Client: The target is a SAM-dependent methyltransferase from Pseudomonadota, and the design is an 89-residue minibinder. How does it sit at the start?

Target sequence: MSARNQQQINDWNGPVGDRWLTYNDWLDERTAAYGEVAFAAAAPRPGESVLDIGCGAGATSLALARAVGADGNVIGVDVSEPLIGRARERAQASGLPVEFHLADASAPLFAPHSFDLLFSRFGVMFFDDPVAAFTELRETLKPGGRIAFACWQEPAKNDWYVLPLNAIAGIVEQPSVDTSAPGPFAFSDPQRVERILTEAGFAQIELRAFEAPFYHGRGDTREAMAEDALQQVFRVGPIQRLLAAQSEDVRARAAQAIEEALEAIATDEGIAVNGATWVVTAINKRADIS

Starting design: MDREAFEEYLDQIPGLSKSFRKIAYEAFEAFEEYVEENGEEEDLSLEEFAEKFMEQYLEEHGAEFIGNSSALATIFEALLYVAEVEEEQ

Modelled complex:
């Protein structure tokens, strides 16, 4: 084992490594419903070869491997060596047809016509040049192969992002979002997604909206529900960062305003803070290359 | 701090994007500032400073990378590599 490999293993065994893995698991749980709809739209079949783009610690890659079975295969690609290491550990005892590569999926990594399916759970929104990246990826698809992925709809439809920002609009200056740059909302505009995929050579491009609670606030009273939801506001979205530079008085006023906005959407069953995604599917347009 | 070491770590990842490199360099600069602001009050190794910095960074930025959380893990590893290089000098 190289000295670098041993050092990375040792570093991830500390408290920061544990906290990071716990946070990653928290996000995976919260985004699972969106991924399941994308998975169903992808419809992986026994015997297929699949690329999982931005595979992280491998949960989706393992699910894909179960679906394609022993006669298929899955390759997961991610830029994080520690998460790839965890993915490999998870796969080790399984006997599933999966392997993992450290790389950025935007690079030309694979031979033409290698895959039946390209899949991604929020892993495609960060390409510097999405047309170039999807063109390279399309060339790795077999004729008639397909892509399926989940990405976020516009900020205004994602309560986990916009509800707390709207609540504090009179208190703290609002951030701007450039949806033409790499980032979580880069694929929020359906027309932009269609242009990118068309220019890359995909056809039959479909975007289906899927909305579901990203997290909940629970409790015996509307106030308790709002307090529970407020804690999660600070774990996701921009509020923690925006408030870090503010006085204690401004922070208290902001927290109160957010809590009131959360109470306003409470029902007898709790507070549901919505997430809104696109499930995108498309087919490799090129008919046949001998 | 040794920016060249930071770049050497990132260069080992095939195809790493320009936009990720920008984010990583911003985190590296924030780490340098964090160490400068706290270095005289605590008797910590550079590795221990990187660990504390990344706990704070994860709390402030983790959600901004929903769907790309591997970027944060990679930034952390690059900082640890810099700390290792600095201690060997």
């Amino acid at each position: 084992m190289s000295a670098r490999n041993q050092q990375q293993i040792n570093d991830w065994n500390g408290p920061v490594g544990d906290r990071w893995l716990t946070y990653n698991d928290w996000l995976d749980e919260r985004t699972a419903a969106y991924g399941e709809v994308a998975f169903a739209a992808a419809a992986p079949r026994p015997g297929e070869s699949v690329l999982d783009i931005g595979c992280g610690a491998g949960a989706t890659s393992l699910a894909l491997a179960r679906a394609v079975g022993a006669d298929g295969n899955v390759i997961g690609v991610d830029v994080s060596e520690p998460l790839i290491g965890r993915a490999r550990e998870r796969a080790q005892a399984s006997g599933l047809p999966v392997e993992f590569h450290l790389a950025d999926a935007s690079a030309p990594l694979f031979a033409p016509h290698s895959f039946d399916l390209l899949f991604s759970r929020f892993g495609v929104m960060f390409f510097d040049d999405p047309v170039a990246a999807f063109t390279e990826l399309r060339e790795t698809l077999k004729p008639g192969g397909r892509i399926a992925f989940a990405c976020w709809q516009e900020p205004a439809k994602n309560d986990w992002y916009v509800l707390p920002l709207n609540a504090i609009a009179g208190i703290v200056e609002q951030p701007s979002v450039d949806t033409s740059a790499p980032g979580p909302f880069a694929f929020s505009d359906p027309q932009r997604v269609e242009r990118i995929l068309t220019e890359a050579g995909f056809a039959q491009i479909e975007l289906r909206a899927f909305e579901a609670p990203f997290y909940h606030g629970r409790g015996d009273t509307r106030e308790a529900m709002a307090e529970d939801a407020l804690q999660q506001v600070f774990r996701v979205g921009p509020i923690q960062r925006l408030l870090a530079a503010q006085s204690e008085d401004v922070r208290a006023r902001a927290a109160q305003a957010i809590e009131e906005a959360l109470e306003a959407i409470a029902t007898d069953e709790g507070i549901a803070v919505n997430g809104a995604t696109w499930v995108v599917t498309a087919i490799n347009k090129r008919a046949d290359i001998s | 701090m040794d920016r060249e070491a930071f770049e050497e770590y990132l260069d080992q990842i095939p195809g790493l994007s320009k936009s990720f490199r920008k984010i990583a360099y911003e985190a590296f600069e924030a780490f340098e500032e964090y160490v400068e602001e706290n270095g005289e009050e605590e008797d910590l190794s550079l590795e221990e400073f990187a660990e504390k910095f990344m706990e704070q960074y994860l709390e402030e930025h983790g959600a901004e990378f929903i769907g790309n959380s591997s970027a944060l893990a990679t930034i952390f590893e690059a900082l640890l590599y810099v700390a290792e290089v600095e201690e060997e000098q």

Consultant: All structures and effects on binding here are computed, with none measured. The binder's helix 3 lies along target Val16, Arg19, Trp20 and Tyr23 and reaches Arg241, while helix 4 meets target Trp12 and Pro82. Between these helices, binder loop residue Ile66 rests among target Trp152, Trp160, Phe214 and Val236. An earlier loop covers target Val79 and Ala103, and helix 2 hydrogen-bonds to target Asp128. Each trial alters the parent, meaning the best design so far.

Client: What does E55D/L58F do in helix 3?

Consultant: The pair is predicted to boost binding and becomes the parent. Binder Glu55 only grazes target Val16 and Arg19, whereas the shorter Asp55 forms a salt bridge with Arg19. Binder Phe58 lies against target Trp20 and Tyr23, as the leucine does. Either the charge pairing or the aromatic ring could help, and this trial cannot separate them.

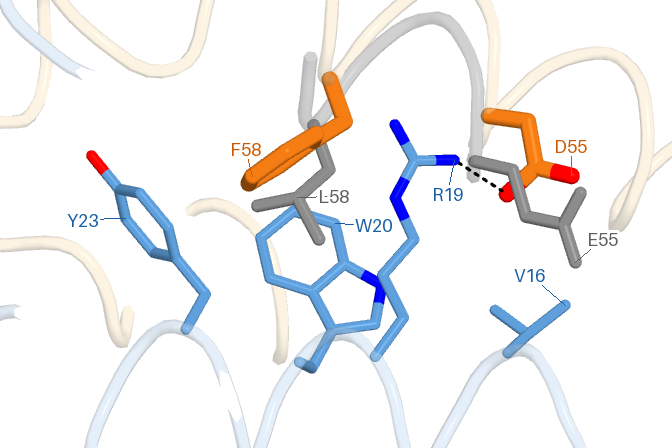
E55D/L58F beside target Val16, Arg19, Trp20 and Tyr23, with old side chains gray, new ones orange and target residues blue. The close-ups each come from a single predicted structure, whose polar contacts are dashed; the text goes by what most predictions agree on, which may be fewer bonds.

Client: And H61S, further along that helix?

Consultant: It is predicted to bind more weakly, so His61 stays. In this comparison, both histidine and serine only brush target Arg241, which explains little. Nearby, binder Ala63 loses touch with target Gly237, though new contacts appear elsewhere.

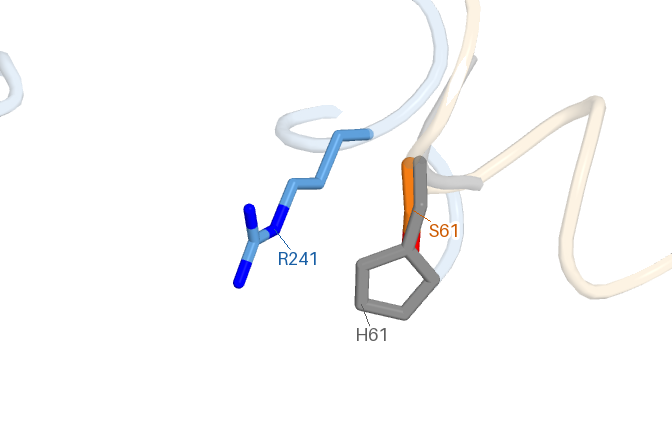
H61S beside target Arg241.

Client: How does A73I fare in helix 4?

Consultant: This design is predicted to bind more tightly and takes over as parent. Binder Ala73 reaches only target Trp12, while isoleucine also meets Trp20, Pro82 and Leu83. The larger hydrocarbon side chain probably fills a hydrophobic hollow that alanine leaves open.

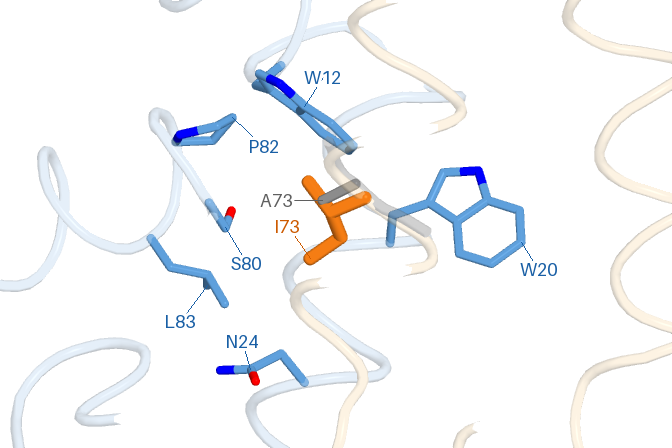
A73I among target Trp12, Trp20, Pro82 and Leu83.

Client: What about I66M, in the loop before helix 4?

Consultant: The substitution is predicted to boost binding, and it is carried forward. In the parent, binder Ile66 touches target Trp152, Trp160 and Val236. Methionine keeps the latter two and trades Trp152 for Leu27, Pro184 and Phe214. Its long, flexible chain seems to follow this nonpolar pocket better.

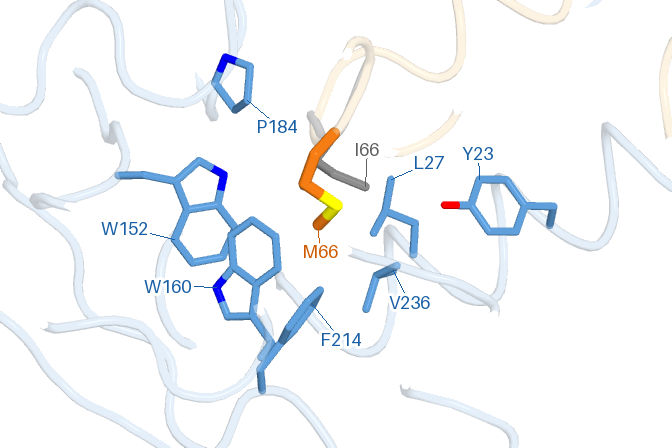
I66M among target Leu27, Trp152, Trp160, Pro184, Phe214 and Val236.

Client: What happens with M66V/I73L?

Consultant: Together they are predicted to diminish binding sharply, and neither is kept. Binder Val66 regains target Trp152 but gives up Leu27, Pro184 and Phe214, while binder Leu73 loses target Pro82. Both hydrophobic sites look less well filled, though the pair alone cannot show which matters more.

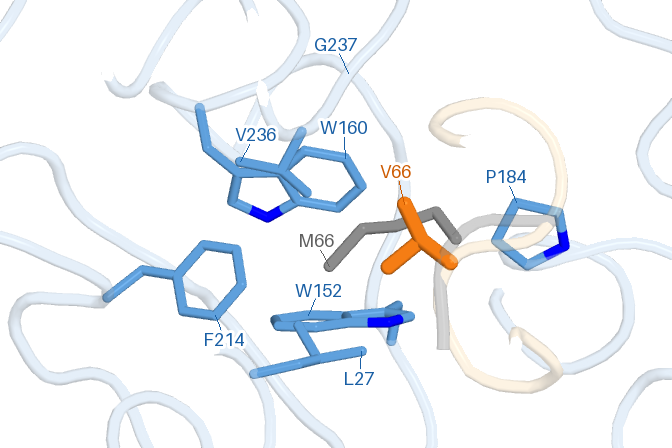
M66V among target Leu27, Trp152, Trp160, Pro184, Phe214 and Val236.

Client: And E64S, near the end of helix 3?

Consultant: It is predicted to bind far more weakly, so the parent stands. Binder Glu64 makes a salt bridge with target Arg241, whereas serine just skims target Phe126 and Pro184. Perhaps so small a side chain offers too little in place of that interaction.

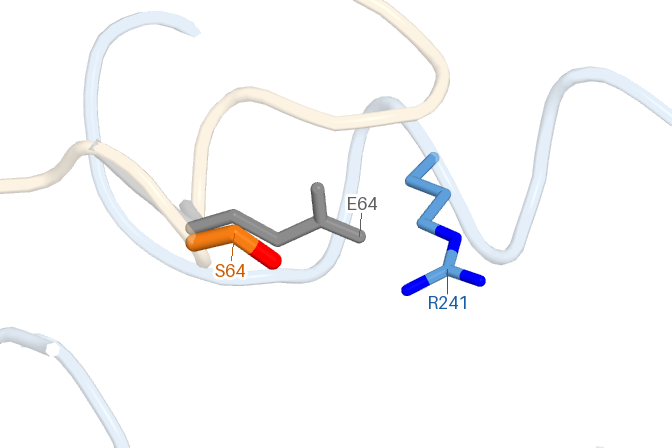
E64S beside target Arg241.

Client: What does I73L do by itself?

Consultant: It is predicted to diminish binding, and Ile73 remains. Leucine keeps target Trp20 and Leu83 but again loses Pro82. The two side chains are isomers, so the position of the branch appears to matter. The drop is smaller than with M66V/I73L, suggesting that valine adds a cost of its own.

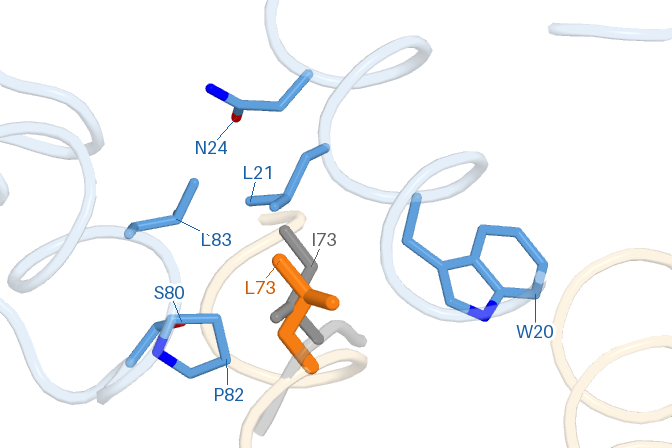
I73L near target Trp20, Pro82 and Leu83.

Client: How about the same exchange in the earlier loop, I13L?

Consultant: That design is predicted to bind much more weakly and is dropped. Binder Ile13 nestles against target Val79, Leu102 and Ala103, of which leucine retains only Leu102. Branching close to the backbone probably lets isoleucine cover the whole patch.

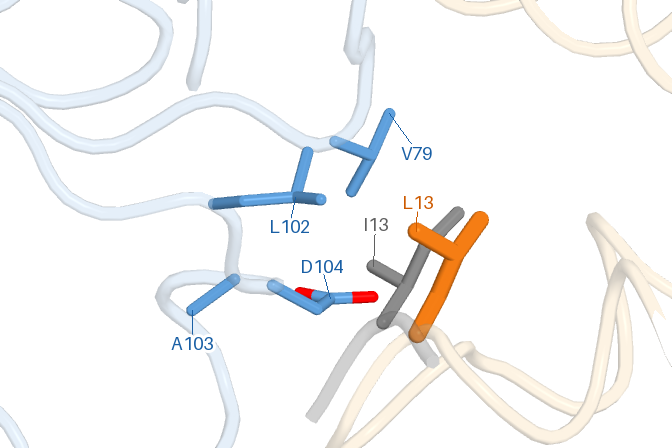
I13L near target Val79, Leu102 and Ala103.

Client: What comes of F58W?

Consultant: Tryptophan is predicted to diminish binding, so the binder keeps Phe58. Both rings lie against target Trp20 and Tyr23, leaving the loss unexplained by contacts. The extra bulk finds no new partner.

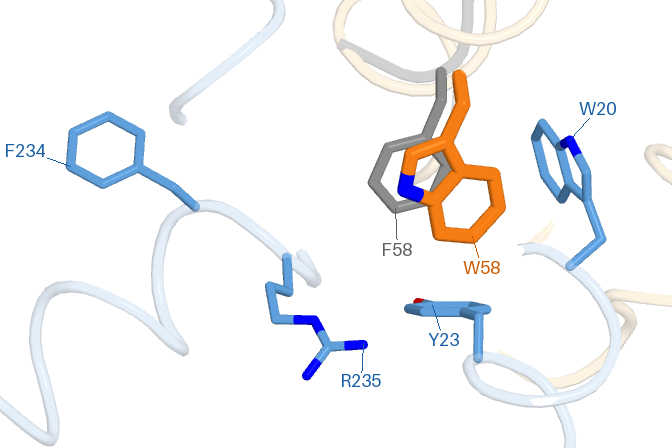
F58W beside target Trp20 and Tyr23.

Client: And E77A, in helix 4?

Consultant: It is predicted to boost binding greatly, giving a new parent. Binder Glu77 touches only target Pro82 in this comparison, while alanine touches Trp12 too. Binder Leu80 also reaches Trp12, and binder Asn68 swaps its contact with target Phe126 for a hydrogen bond to the Phe122 backbone. Burying a carboxylate against nonpolar rings is costly, so a methyl group may let the helix settle better.

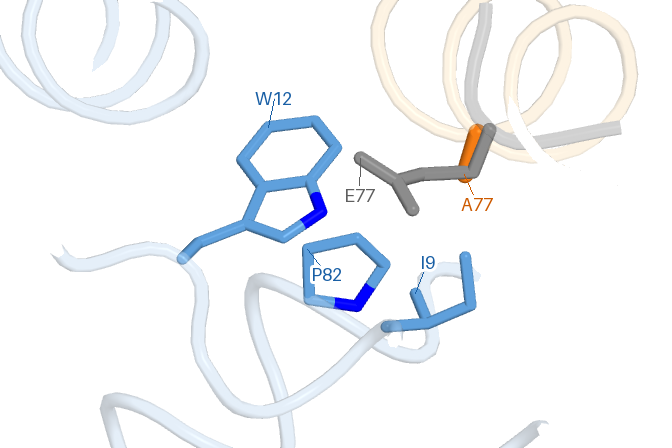
E77A near target Ile9, Trp12 and Pro82.

Client: What does F58Q do?

Consultant: Predicted binding is about the same, and the parent is retained. Binder Phe58 now touches only target Tyr23, and glutamine touches both Trp20 and Tyr23. An aromatic ring is apparently optional here.

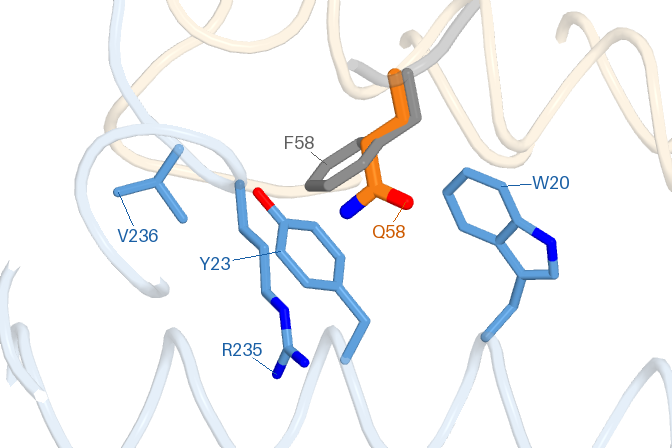
F58Q beside target Trp20 and Tyr23.

Client: And next door, E59D?

Consultant: This one is predicted to bind more weakly, so Glu59 stays. The binder's glutamate hydrogen-bonds to target Gln240, while aspartate touches it without that bond. Binder Asn68 also loses its bond to target Phe122. With the charge unchanged, the shorter reach is a likely cause.

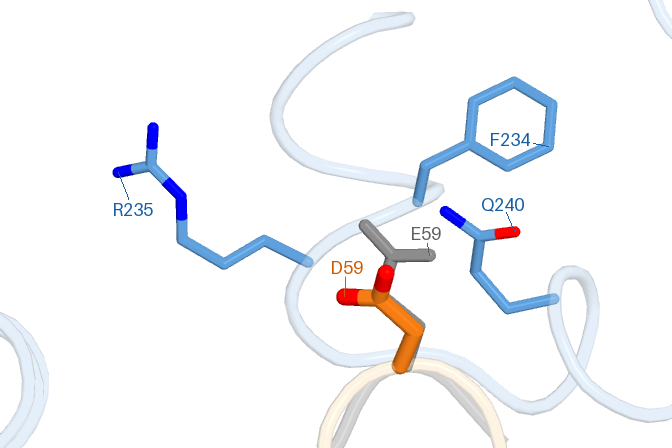
E59D near target Phe234, Arg235 and Gln240.

Client: How does M66W/E84S turn out?

Consultant: The combination is predicted to diminish binding and is set aside. Binder Trp66 keeps methionine's pocket neighbors and adds target Leu27, but loses a backbone hydrogen bond to target Trp152. Binder His61 and Asn68 lose their hydrogen bonds as well. Binder position 84, in helix 4, hardly reaches target Gln8 with either residue. The large ring may displace the loop, although neither substitution is isolated.

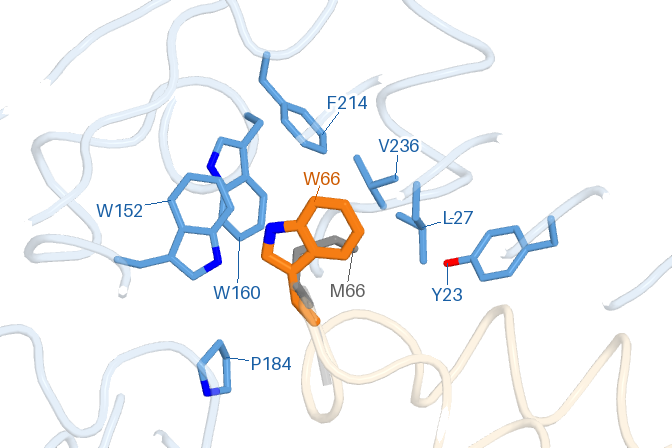
M66W among target Leu27, Trp152, Trp160, Phe214 and Val236.

Client: What about F58K/S69V?

Consultant: The design is predicted to bind far more weakly, and both are discarded. Binder Lys58 lies against target Trp20 and Tyr23. At the start of helix 4, binder Val69 still touches target Tyr23 and Asn24, but cannot make serine's hydrogen bond to Asn24. Binder Ile13 and Pro14 also leave target Ala103. The missing hydroxyl, the added charge or both could be responsible.

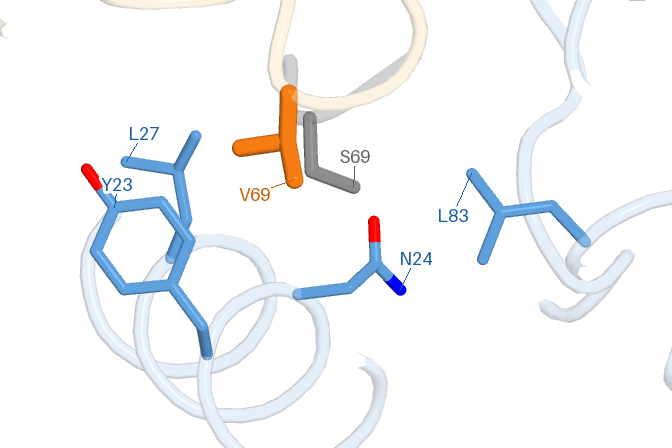
S69V near target Tyr23, Asn24, Leu27 and Leu83.

Client: And S17T/S69R?

Consultant: These are predicted to diminish binding, leaving the parent in place. Binder loop residue Thr17 touches target Asp128 just as serine does. Binder Arg69 keeps a hydrogen bond to target Asn24, exchanges Tyr23 for Leu27 and adds a salt bridge with Asp28. However, binder Met66 and Asn68 lose their hydrogen bonds to the target. A disturbed loop may outweigh the new charge pair, though neither substitution can be singled out.

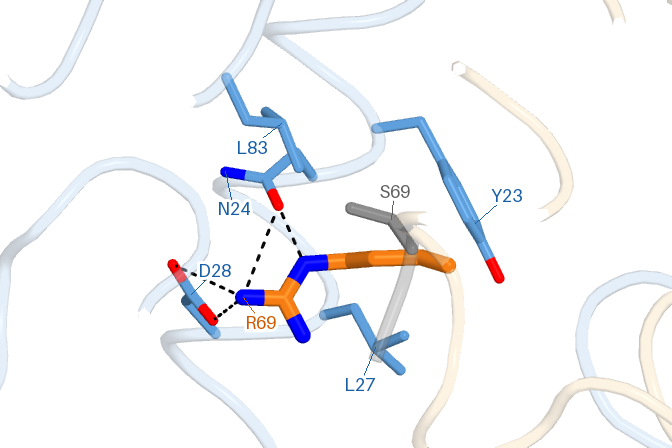
S69R near target Tyr23, Asn24, Leu27 and Asp28.

Client: What does A63L do in helix 3?

Consultant: Leucine is predicted to diminish binding substantially, so Ala63 stays. The binder's alanine sits against target Gly237, whereas leucine meets Trp160, Tyr161 and Pro238 instead. Binder Met66 and Asn68 again lose their hydrogen bonds. Glycine allows a close approach, and added bulk probably pushes the neighboring binder loop out of position.

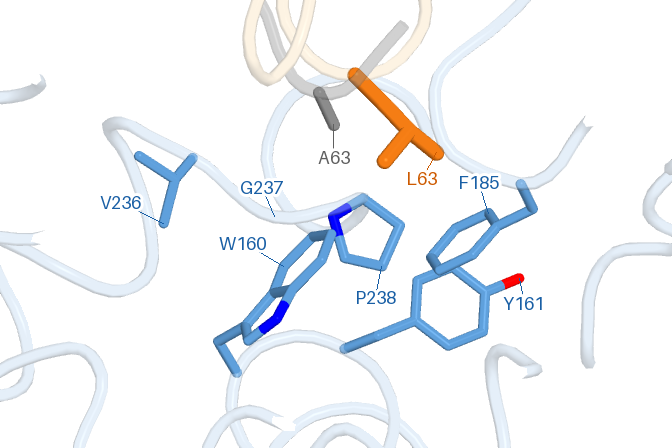
A63L near target Trp160, Tyr161, Gly237 and Pro238.

Client: And E64H?

Consultant: Predicted binding is essentially unchanged, and Glu64 is kept. Histidine gives up the salt bridge with target Arg241 and only grazes target Phe126 and the Pro182 to Pro184 stretch. That bridge therefore seems dispensable, and its loss alone cannot explain E64S. Side-chain size may matter, or new contacts may compensate, such as binder Glu60 against target Gln240.

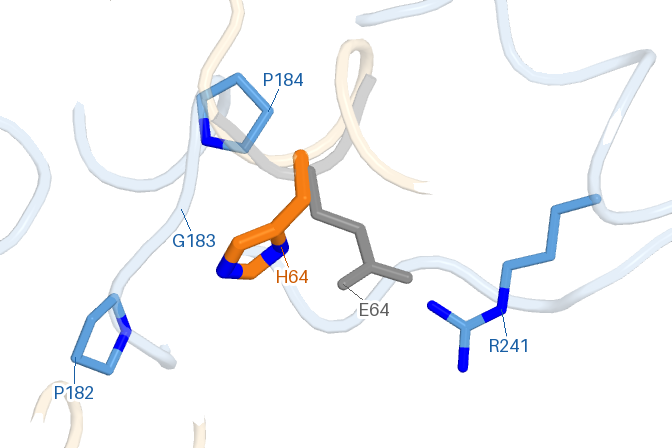
E64H near target Pro182, Gly183, Pro184 and Arg241.

Client: Which design is best overall?

Consultant: The one carrying E55D/L58F/I66M/A73I/E77A. It is predicted to bind far more tightly than the starting design, and its modelled interface is a confident one.

Final design: MDREAFEEYLDQIPGLSKSFRKIAYEAFEAFEEYVEENGEEEDLSLEEFAEKFMDQYFEEHGAEFMGNSSALITIFAALLYVAEVEEEQ

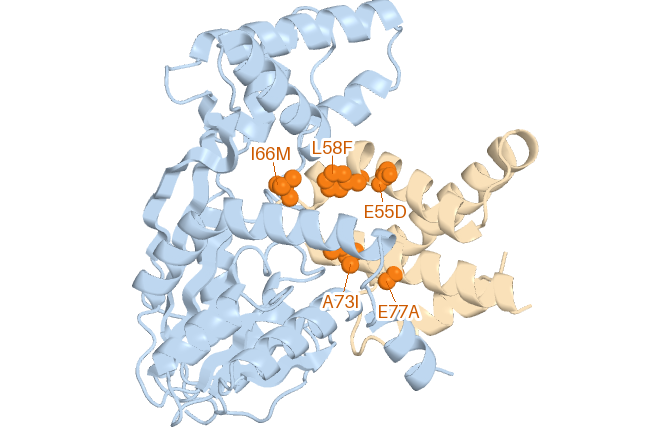
The final complex, with the target pale blue, the binder pale orange and side chains that differ from the start as orange spheres.

Client: So what does this target want from a binder?

Consultant: The predictions favor closely fitted nonpolar side chains. Binder position 13 prefers isoleucine against target Val79, Leu102 and Ala103, and position 73 prefers it against Trp12, Trp20, Pro82 and Leu83. Flexible methionine at binder position 66 suits the pocket lined by target Trp152, Trp160, Phe214 and Val236. Alanine does well at binder position 63, facing target Gly237, and at 77, facing Trp12 and Pro82.

Around these, the favored design pairs binder Asp55 with target Arg19, Glu59 with Gln240, His61 with Arg241 and Ser69 with Asn24, although Asp55 and Ser69 are never varied alone. Binder position 58 accepts phenylalanine or glutamine, and 64 accepts glutamate or histidine.

The predictions argue against leucine at binder positions 13, 63 and 73, tryptophan at 58, aspartate at 59, serine at 61 or 64, and glutamate at 77. They also suggest avoiding added bulk that costs the loop around binder Met66 and Asn68 its hydrogen bonds, even when the larger residue makes new contacts.